Mutations in a minibinder against a bacterial lipocalin-family protein

The target was a bacterial lipocalin/cytosolic fatty-acid binding domain-containing protein.

Target sequence: MSTHSLSIFNGWFLLILSMIPAFSFAQSPQTVPYVDLEKYAGKWFEIASFPKWFQRNCTETTAQYTLTAKGCVIVENRCICDTLTRKESYIKGKAWVVKESGNAKLKVQFFWPFTGKYWIIALADDYSYAVVGHPNKKSLWILSRTPKMDEALYQQILVKIKEQGFEVEKLKRTKQSP

Starting binder: MSLQEPLMQMFRGLLVVAQMVKNGELDAEQRALVRKTVKELDEKYGPYSKFNMFEWFLEFLEEEEEEEEEEEEQ

Predicted starting complex, target first:
């Protein structure tokens, strides 16, 4: 038995073990290290999200984020909930950053005093797209500055968020305006 | 602005909370707070509403507890 064989076996075992447990037991998705809230503000189109129990037929879904002087964020979500009448669904809420999260973890509130977790897990360098999720991986949104996203880019984003443990096959593509 | 818009905002906010419950985003303590808050709102504003969204939401919470008990038995 050569020392070369034992060395190779130990290295492979440690790599496999460390990768498998880390991937299988990843507790929370990783957020981006820093978000410039002024650049993040403005309008976002929803490209895809996990289906909502109550509003499964929303189209043209958008979010508008407005940074205030007091440091909280006004959140305005809109969609078309009836294609025949084109009735708009609108909700306003607020968000604020979690301290020392690089502005990448926010709490969002639409009904006092309850908050939801808003974690930015991917963000383009030019802020052209973002991916937002809940740490329990049951909520996920893919956002873009434009109503359409290049398909190759979309598939690259899916690989990233699947590696974070999200069930990307549950995503429903959001119908946006032409 | 009419009173209908603030009421619709409140209802849509309750729907957001209901989705959070469906997704397991609230622990038992947070659910108890939700139930307490909605009961207080029902007592205060329920008589002024043609659709009692608070009673609807409390029934939703009860149904979710029944589903969780069934899933734990499986």
């Amino acid at each position: 038995m050569s020392t070369h064989s034992l060395s190779i076996f130990n290295g492979w075992f440690l790599l496999i073990l460390s990768m498998i447990p880390a991937f299988s037991f990843a507790q929370s998705p990783q957020t981006v290290p820093y978000v410039d809230l002024e650049k993040y503000a403005g309008k976002w189109f929803e490209i895809a999200s996990f289906p909502k129990w109550f509003q499964r037929n929303c189209t043209e879904t958008t979010a508008q984020y407005t940074l205030t002087a007091k440091g909280c964020v006004i959140v305005e979500n809109r969609c078309i909930c009836d294609t025949l009448t084109r009735k708009e669904s609108y909700i306003k809420g607020k968000a604020w950053v979690v301290k020392e999260s690089g502005n990448a973890k926010l709490k969002v509130q639409f009904f006092w005093p309850f908050t939801g977790k808003y974690w930015i897990i991917a963000l383009a360098d030019d802020y052209s797209y973002a991916v937002v999720g809940h740490p329990n991986k049951k909520s996920l949104w893919i956002l873009s500055r434009t109503p359409k996203m290049d398909e190759a880019l979309y598939q690259q984003i899916l690989v990233k968020i699947k590696e974070q443990g999200f069930e990307v096959e549950k995503l429903k593509r959001t119908k946006q305006s032409p | 602005m009419s009173l209908q818009e603030p009421l619709m905002q409140m209802f849509r906010g309750l729907l957001v909370v209901a989705q959070m419950v469906k997704n397991g985003e609230l622990d038992a303590e947070q659910r108890a707070l939700v139930r307490k808050t909605v009961k207080e709102l029902d007592e205060k504003y329920g008589p002024y509403s043609k659709f009692n969204m608070f009673e609807w939401f409390l029934e939703f919470l009860e149904e979710e507890e029944e589903e969780e008990e069934e899933e734990e038995e499986q």

All structures and changes in binding described here were computed, and none was measured.

The first design, with glutamine in place of the binder's Glu25, was predicted to bind far less avidly than the starting binder. From its loop, Glu25 had rested against the target's His134 and hydrogen-bonded to Ser139. The variant could not be placed reliably on the target. Glutamine keeps nearly the same shape but loses the negative charge, which suggested that the charge mattered here. The starting binder remained the incumbent, the best design so far.

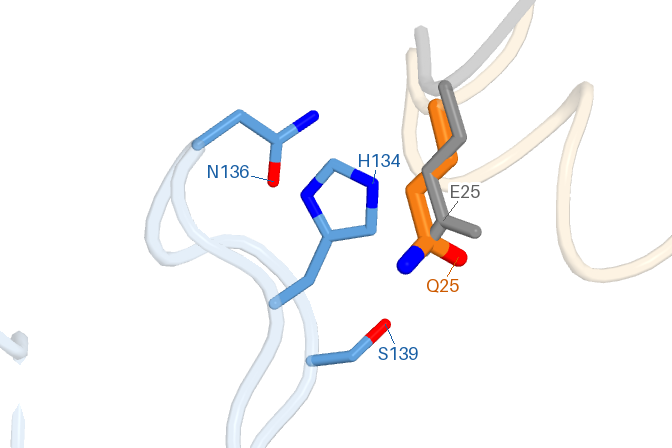
Glutamine in place of Glu25, overlaid on the earlier pose near His134, Asn136 and Ser139, with the old side chain gray, the new one orange and target residues blue. These views use one predicted model apiece and draw its polar contacts as dashes; the text follows the consensus of the predictions, so the two can differ.

Glutamates in place of both Gln9 and Asn23, in helix 1, were predicted to preserve roughly the incumbent's affinity. Gln9 had hydrogen-bonded to the target backbone at Tyr90 and Lys92, whereas Glu9 found no lasting contact. Glu23 retained the backbone bond to the target's Asn136 and the packing against Lys138, but both it and the binder's Glu25 lost their bonds to Ser139. These polar contacts were apparently dispensable or compensated, and the incumbent stayed.

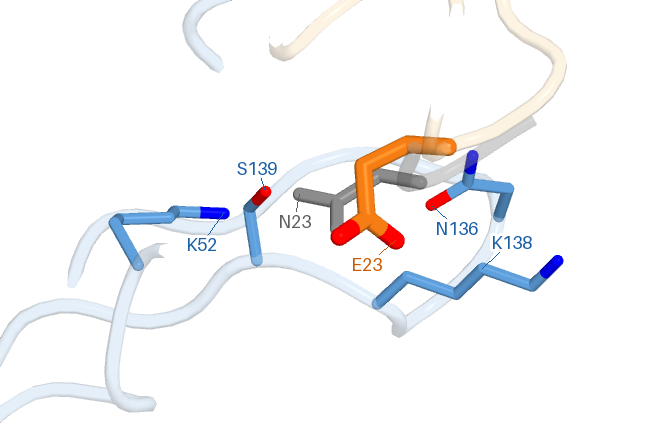
Glutamate in place of Asn23, with the target's Lys52, Asn136, Lys138 and Ser139.

Asparagine in place of Leu41, in helix 2, was expected to raise affinity. Leucine had lain against the target's Phe111, which asparagine only grazed. The contacts did not explain the gain, though they suggested that a large hydrophobic group was unnecessary here. This design became the incumbent.

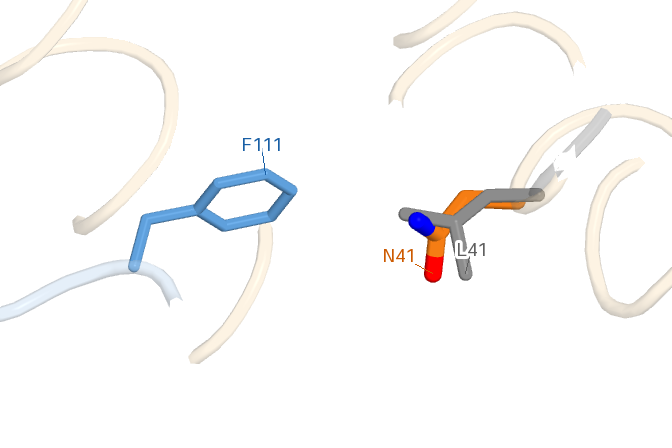
Asparagine in place of Leu41, with the target's Phe111.

With isoleucine in place of Leu15 and glutamate in place of Lys22, predicted affinity sank far below the incumbent's. These helix 1 residues had covered the target's Phe54 and Trp53, respectively, and the variant yielded no dependable complex. Branching nearer the backbone may have spoiled the fit at position 15, or glutamate may have suited the tryptophan ring less than lysine's long, positively charged chain. Neither mutation was kept.

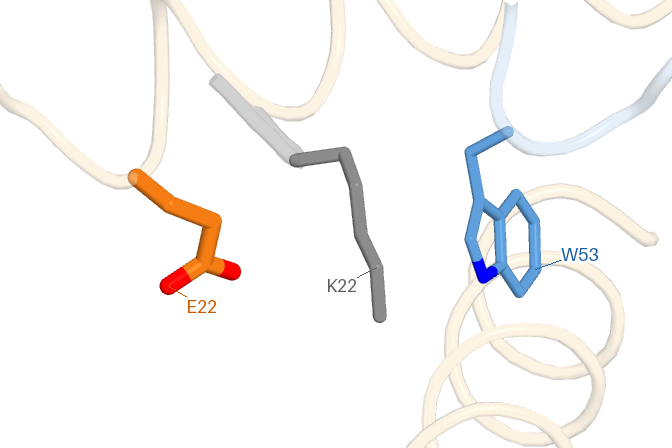
Glutamate in place of Lys22, overlaid on the earlier pose beside the target's Trp53.

The design with isoleucine in place of Thr37 was predicted to gain affinity. In helix 2, threonine had touched only the target's Phe114, while isoleucine reached Phe111 and Pro113 as well. Both side chains branch at the first carbon, but isoleucine has an ethyl group where threonine has a hydroxyl. The added nonpolar surface plausibly suited this ring-rich loop, and the mutation was carried forward.

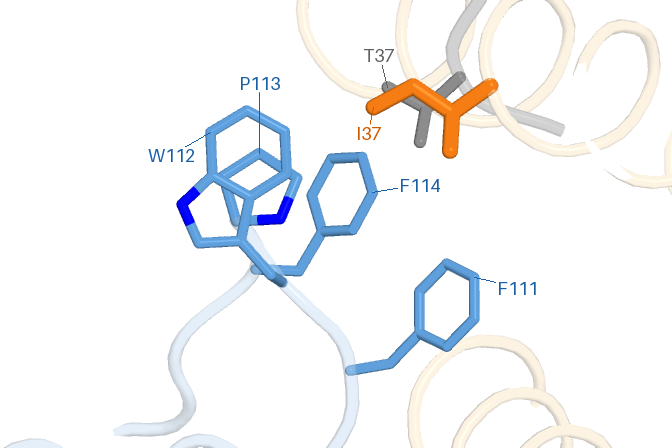
Isoleucine in place of Thr37, with the target's Phe111, Trp112, Pro113 and Phe114.

A design with leucine in place of Arg12 and lysine in place of Glu43 was predicted to bind more avidly than the incumbent. Arg12, in helix 1, had hydrogen-bonded to the target's Ser89 and the backbone of Tyr90 while leaning on Ile91. Leucine kept only the Ile91 contact, perhaps covering it without the cost of stripping water from a charged group. Position 43, in helix 2, had no persistent target contact in either form. The credit could not be divided, and both mutations entered the incumbent.

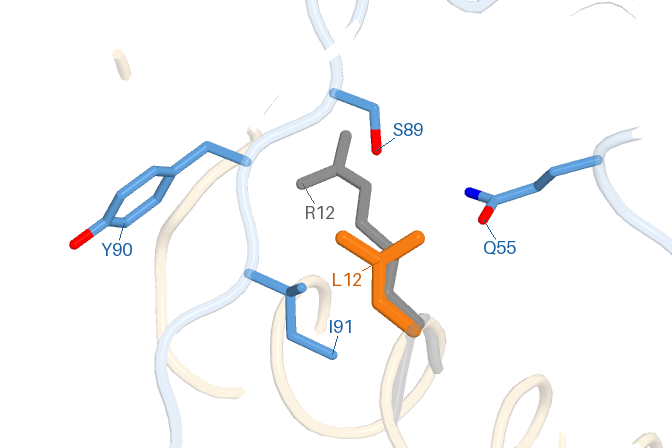
Leucine in place of Arg12, with the target's Gln55, Ser89, Tyr90 and Ile91.

Isoleucine in place of Gln30 with phenylalanine in place of Ile37 was predicted to reduce affinity sharply. Within helix 2, Gln30 had only brushed the target's Phe114, whereas Ile37 had nestled against Trp112, Pro113 and Phe114. No convincing bound arrangement emerged. A rigid ring may have been too large where isoleucine fitted, although position 30 could also have been responsible. The incumbent stood.

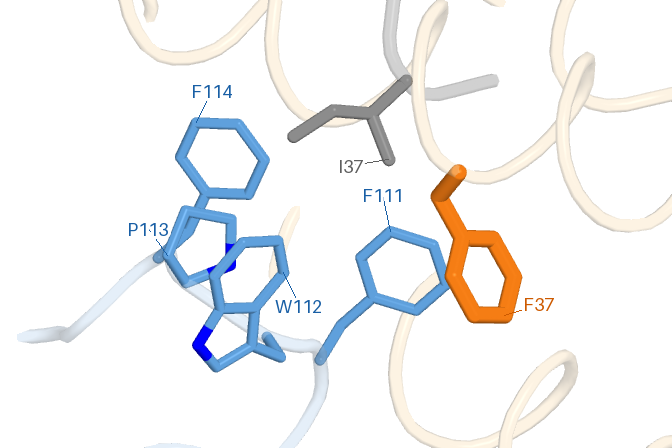
Phenylalanine in place of Ile37, overlaid on the earlier pose near the target's Phe111, Trp112, Pro113 and Phe114.

Isoleucine in place of Val17 together with glutamine in place of Asn23 was expected to lower affinity greatly. The valine had met the target's Phe111 and Phe114, and the asparagine had engaged Asn136, Lys138 and Ser139. Each mutation added one carbon to a helix 1 side chain, and the modelled placement became uncertain. Since the similarly sized glutamate had been tolerated at position 23, crowding at position 17 was a reasonable but unproven suspect. Both were discarded.

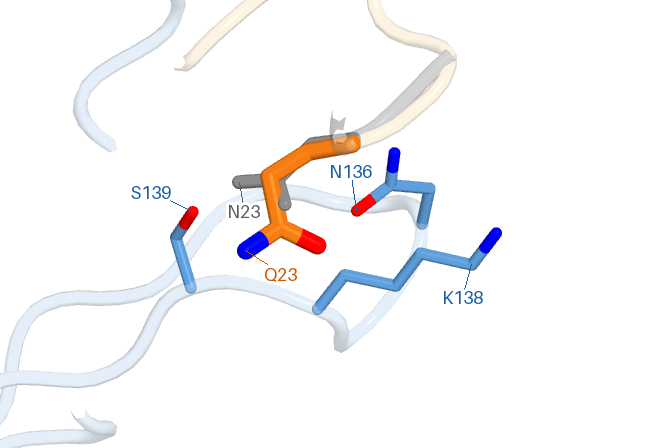
Glutamine in place of Asn23, with the target's Asn136, Lys138 and Ser139.

With methionine in place of Gln19, computed affinity fell well below the incumbent's. The glutamine, in helix 1, had lain against the target's Lys52 and Trp53 and hydrogen-bonded to the backbone of Trp53. Methionine, similar in length but lacking the amide, retained only the Lys52 contact. A new contact between the binder's Trp56 and the target's Trp53 did not make up the loss. The hydrogen bond thus appeared important, and Gln19 was retained.

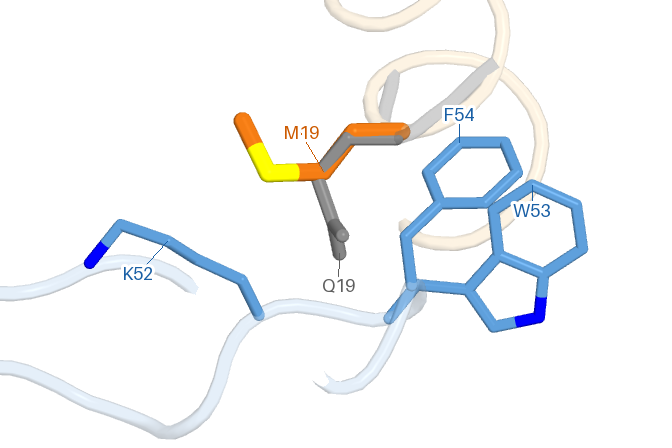
Methionine in place of Gln19, with the target's Lys52, Trp53 and Phe54.

The design with methionine in place of Leu12 and valine in place of Gly13 was predicted to lose much of its affinity. Leu12 had covered the target's Ile91, and Gly13 had just skimmed Ile91, Phe110 and Phe111. No trustworthy complex was obtained. Glycine may have let helix 1 approach the target with no room for a side chain, though methionine's effect was not isolated. The incumbent was unchanged.

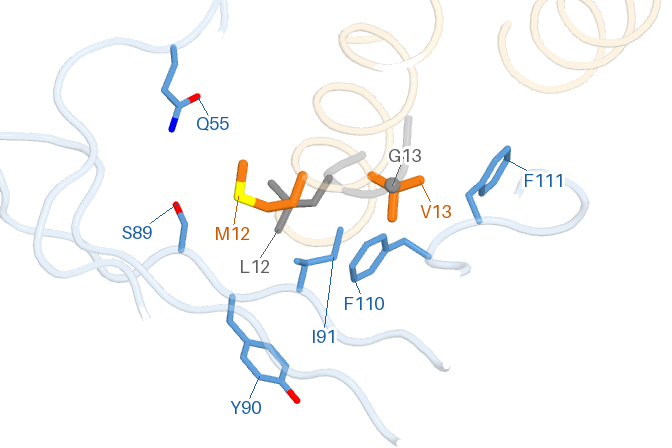
Methionine in place of Leu12 and valine in place of Gly13, with the target's Gln55, Ser89, Tyr90, Ile91, Phe110 and Phe111.

A design with leucine in place of Val34 and lysine in place of Glu66 was expected to bind more avidly than the incumbent. Leucine maintained valine's contact from helix 2 to the target's Phe114, while the binder's Val17 lost touch with that ring. Position 66, in helix 3, formed no regular target contact before or after. Leucine's longer reach and greater preference for helices might have helped, as might lysine's relief of repulsion in the glutamate-rich tail. Both were adopted.

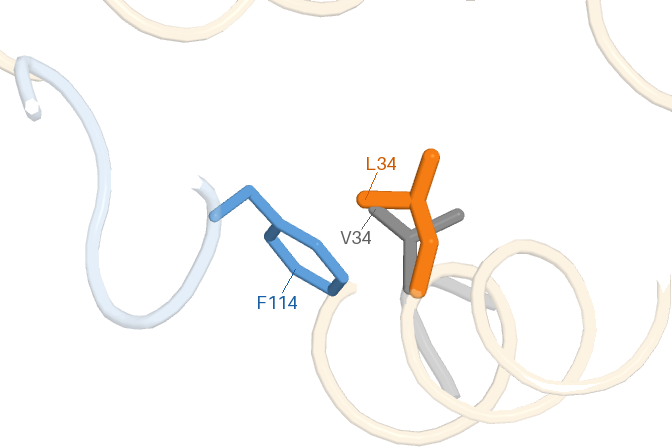
Leucine in place of Val34, with the target's Phe114.

Lysines in place of Pro6 and Asp42 were predicted to enhance affinity over the incumbent. Neither position held a lasting contact with the target in either design, so any explanation was indirect. Lysine generally suits a helix better than proline or aspartate, and might have steadied helices 1 and 2. The pair also reduced the binder's net negative charge. This design took over as incumbent.

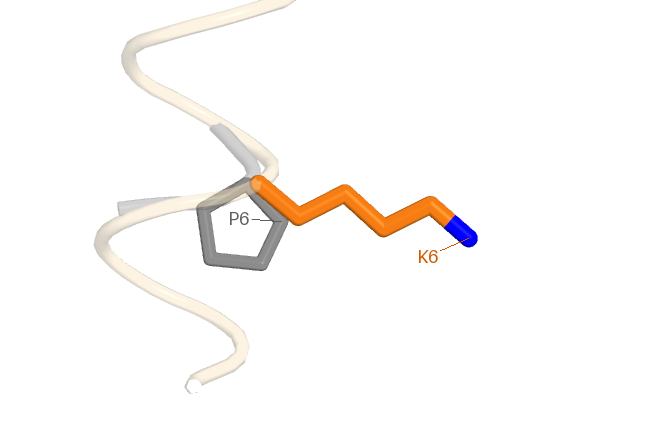
Lysine in place of Pro6, with no target residue near enough to be drawn.

Glutamine in place of Glu55, in helix 3, was expected to lower affinity severely. Neither residue engaged the target consistently, but contacts shifted elsewhere. The binder's Leu26 left the target's Phe114 and Ile37 left Trp112, while helix 1 picked up contacts with Trp53, Phe54 and Lys138. The cause was unclear, but removing negative charge was evidently not always helpful. Glu55 stayed.

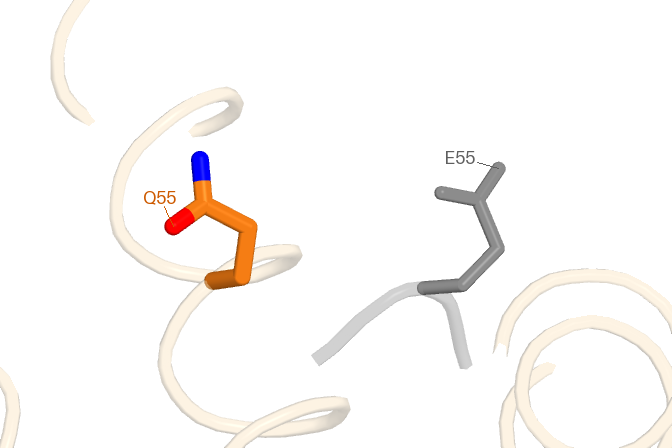
Glutamine in place of Glu55, with the old binder overlaid on the new pose and no target residue near enough to be drawn.

With aspartate in place of Gln19 and arginine in place of Asn23, predicted affinity dropped far beneath the incumbent's. Aspartate touched the target's Lys52 and Trp53 but, like methionine, missed the bond to the Trp53 backbone. Arginine gave up the Ser139 bond and formed new ones to the target backbone at Phe50, Pro51 and Lys138. Meanwhile the binder's Lys22 parted from Trp53, and Ile37 from Phe111 and Trp112. The extra hydrogen bonds apparently could not offset these losses, and the pair was dropped.

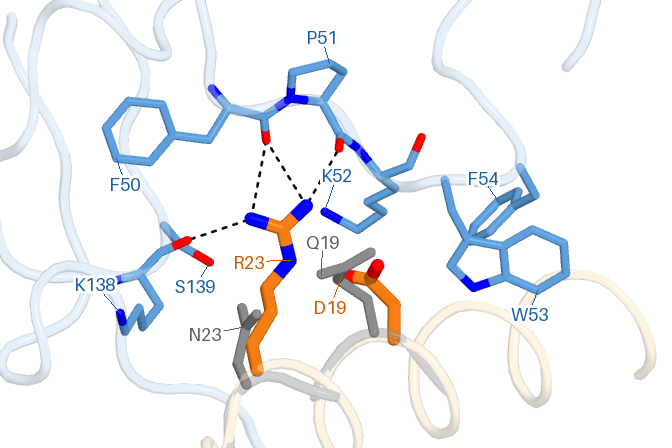
Aspartate in place of Gln19 and arginine in place of Asn23, with the target's Phe50 through Phe54, Lys138 and Ser139.

The design with phenylalanine in place of Trp56 and alanine in place of Glu70, both in helix 3, was predicted to lose affinity heavily. Trp56 had rested on the target's Trp53, but the smaller ring met Phe111 instead. Position 70 stayed clear of the target. Despite a few new contacts elsewhere, the binder's Leu26 lost Phe114, and Ile37 lost Phe111 and Trp112. The larger ring may have helped seat the binder, although alanine's share was unknown. Neither mutation was retained.

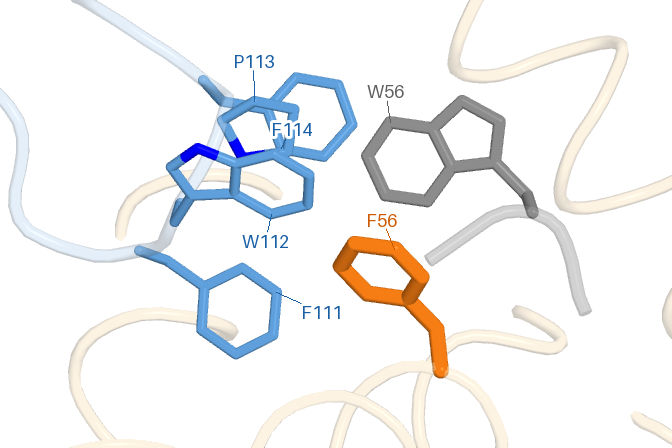
Phenylalanine in place of Trp56, with the old binder overlaid on the new pose, near the target's Phe111, Trp112, Pro113 and Phe114.

A design with asparagine in place of Gly13 and tyrosine in place of Glu25 was predicted to bind far less avidly than the incumbent. Gly13 had skirted the target's Ile91, Phe110 and Phe111, and Glu25 had lain against His134. The variant had no well-defined position on the target. The result agreed with a need for little bulk at position 13 or an acid at position 25, without distinguishing between them. The incumbent remained.

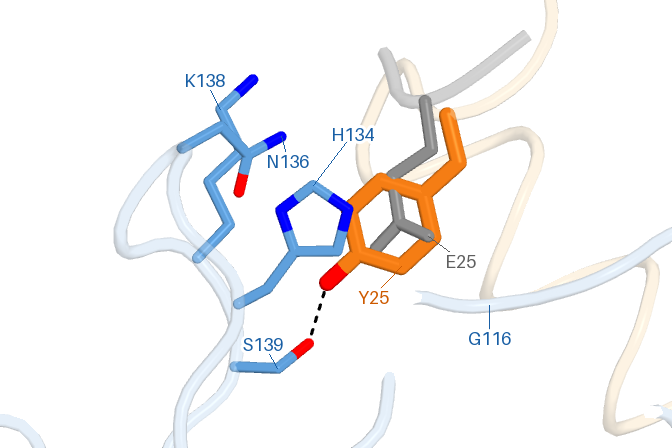
Tyrosine in place of Glu25, overlaid on the earlier pose near the target's Gly116, His134, Asn136, Lys138 and Ser139.

The best design overall carried Lys6, Leu12, Leu34, Ile37, Asn41, Lys42, Lys43 and Lys66. Its interface was modelled with confidence, and its predicted affinity far exceeded that of the starting binder.

Final binder: MSLQEKLMQMFLGLLVVAQMVKNGELDAEQRALLRKIVKENKKKYGPYSKFNMFEWFLEFLEEEEKEEEEEEEQ

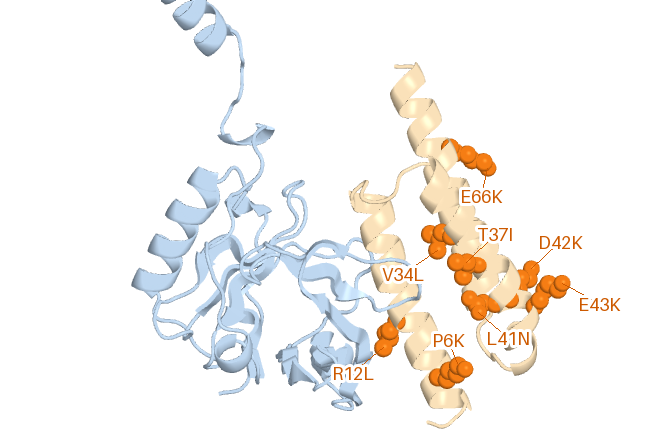
The final complex, with the target pale blue, the binder pale orange and the side chains that differ from the start as orange spheres.

The predictions favored medium-sized aliphatic side chains against the target's loop from Phe110 to Phe114. The binder's Ile37 spanned much of it, supported by Leu14, Val16, Val17, Leu26, Leu33 and Leu34, while a small polar residue served at position 41. The target's Trp53 and Phe54 were covered by the binder's Leu15, Lys22, Trp56 and Phe60, and its Ile91 by Leu12.

Among the binder's polar residues, the clearest preferences were for Gln19, whose amide bonded to the target's Trp53 backbone, and for acidic Glu25 beside His134. Gln9 and Asn23 supplied hydrogen bonds but tolerated joint replacement by glutamate. Away from the interface, the favored designs had lysines at positions 6, 42, 43 and 66 and kept Glu55. The predictions argued against replacing Gln19 or neutralizing Glu25 or Glu55. More tentatively, since the evidence came from paired mutations, they disfavored a side chain at position 13, extra bulk at 17 or 37, an acid at 22 and a smaller ring at 56.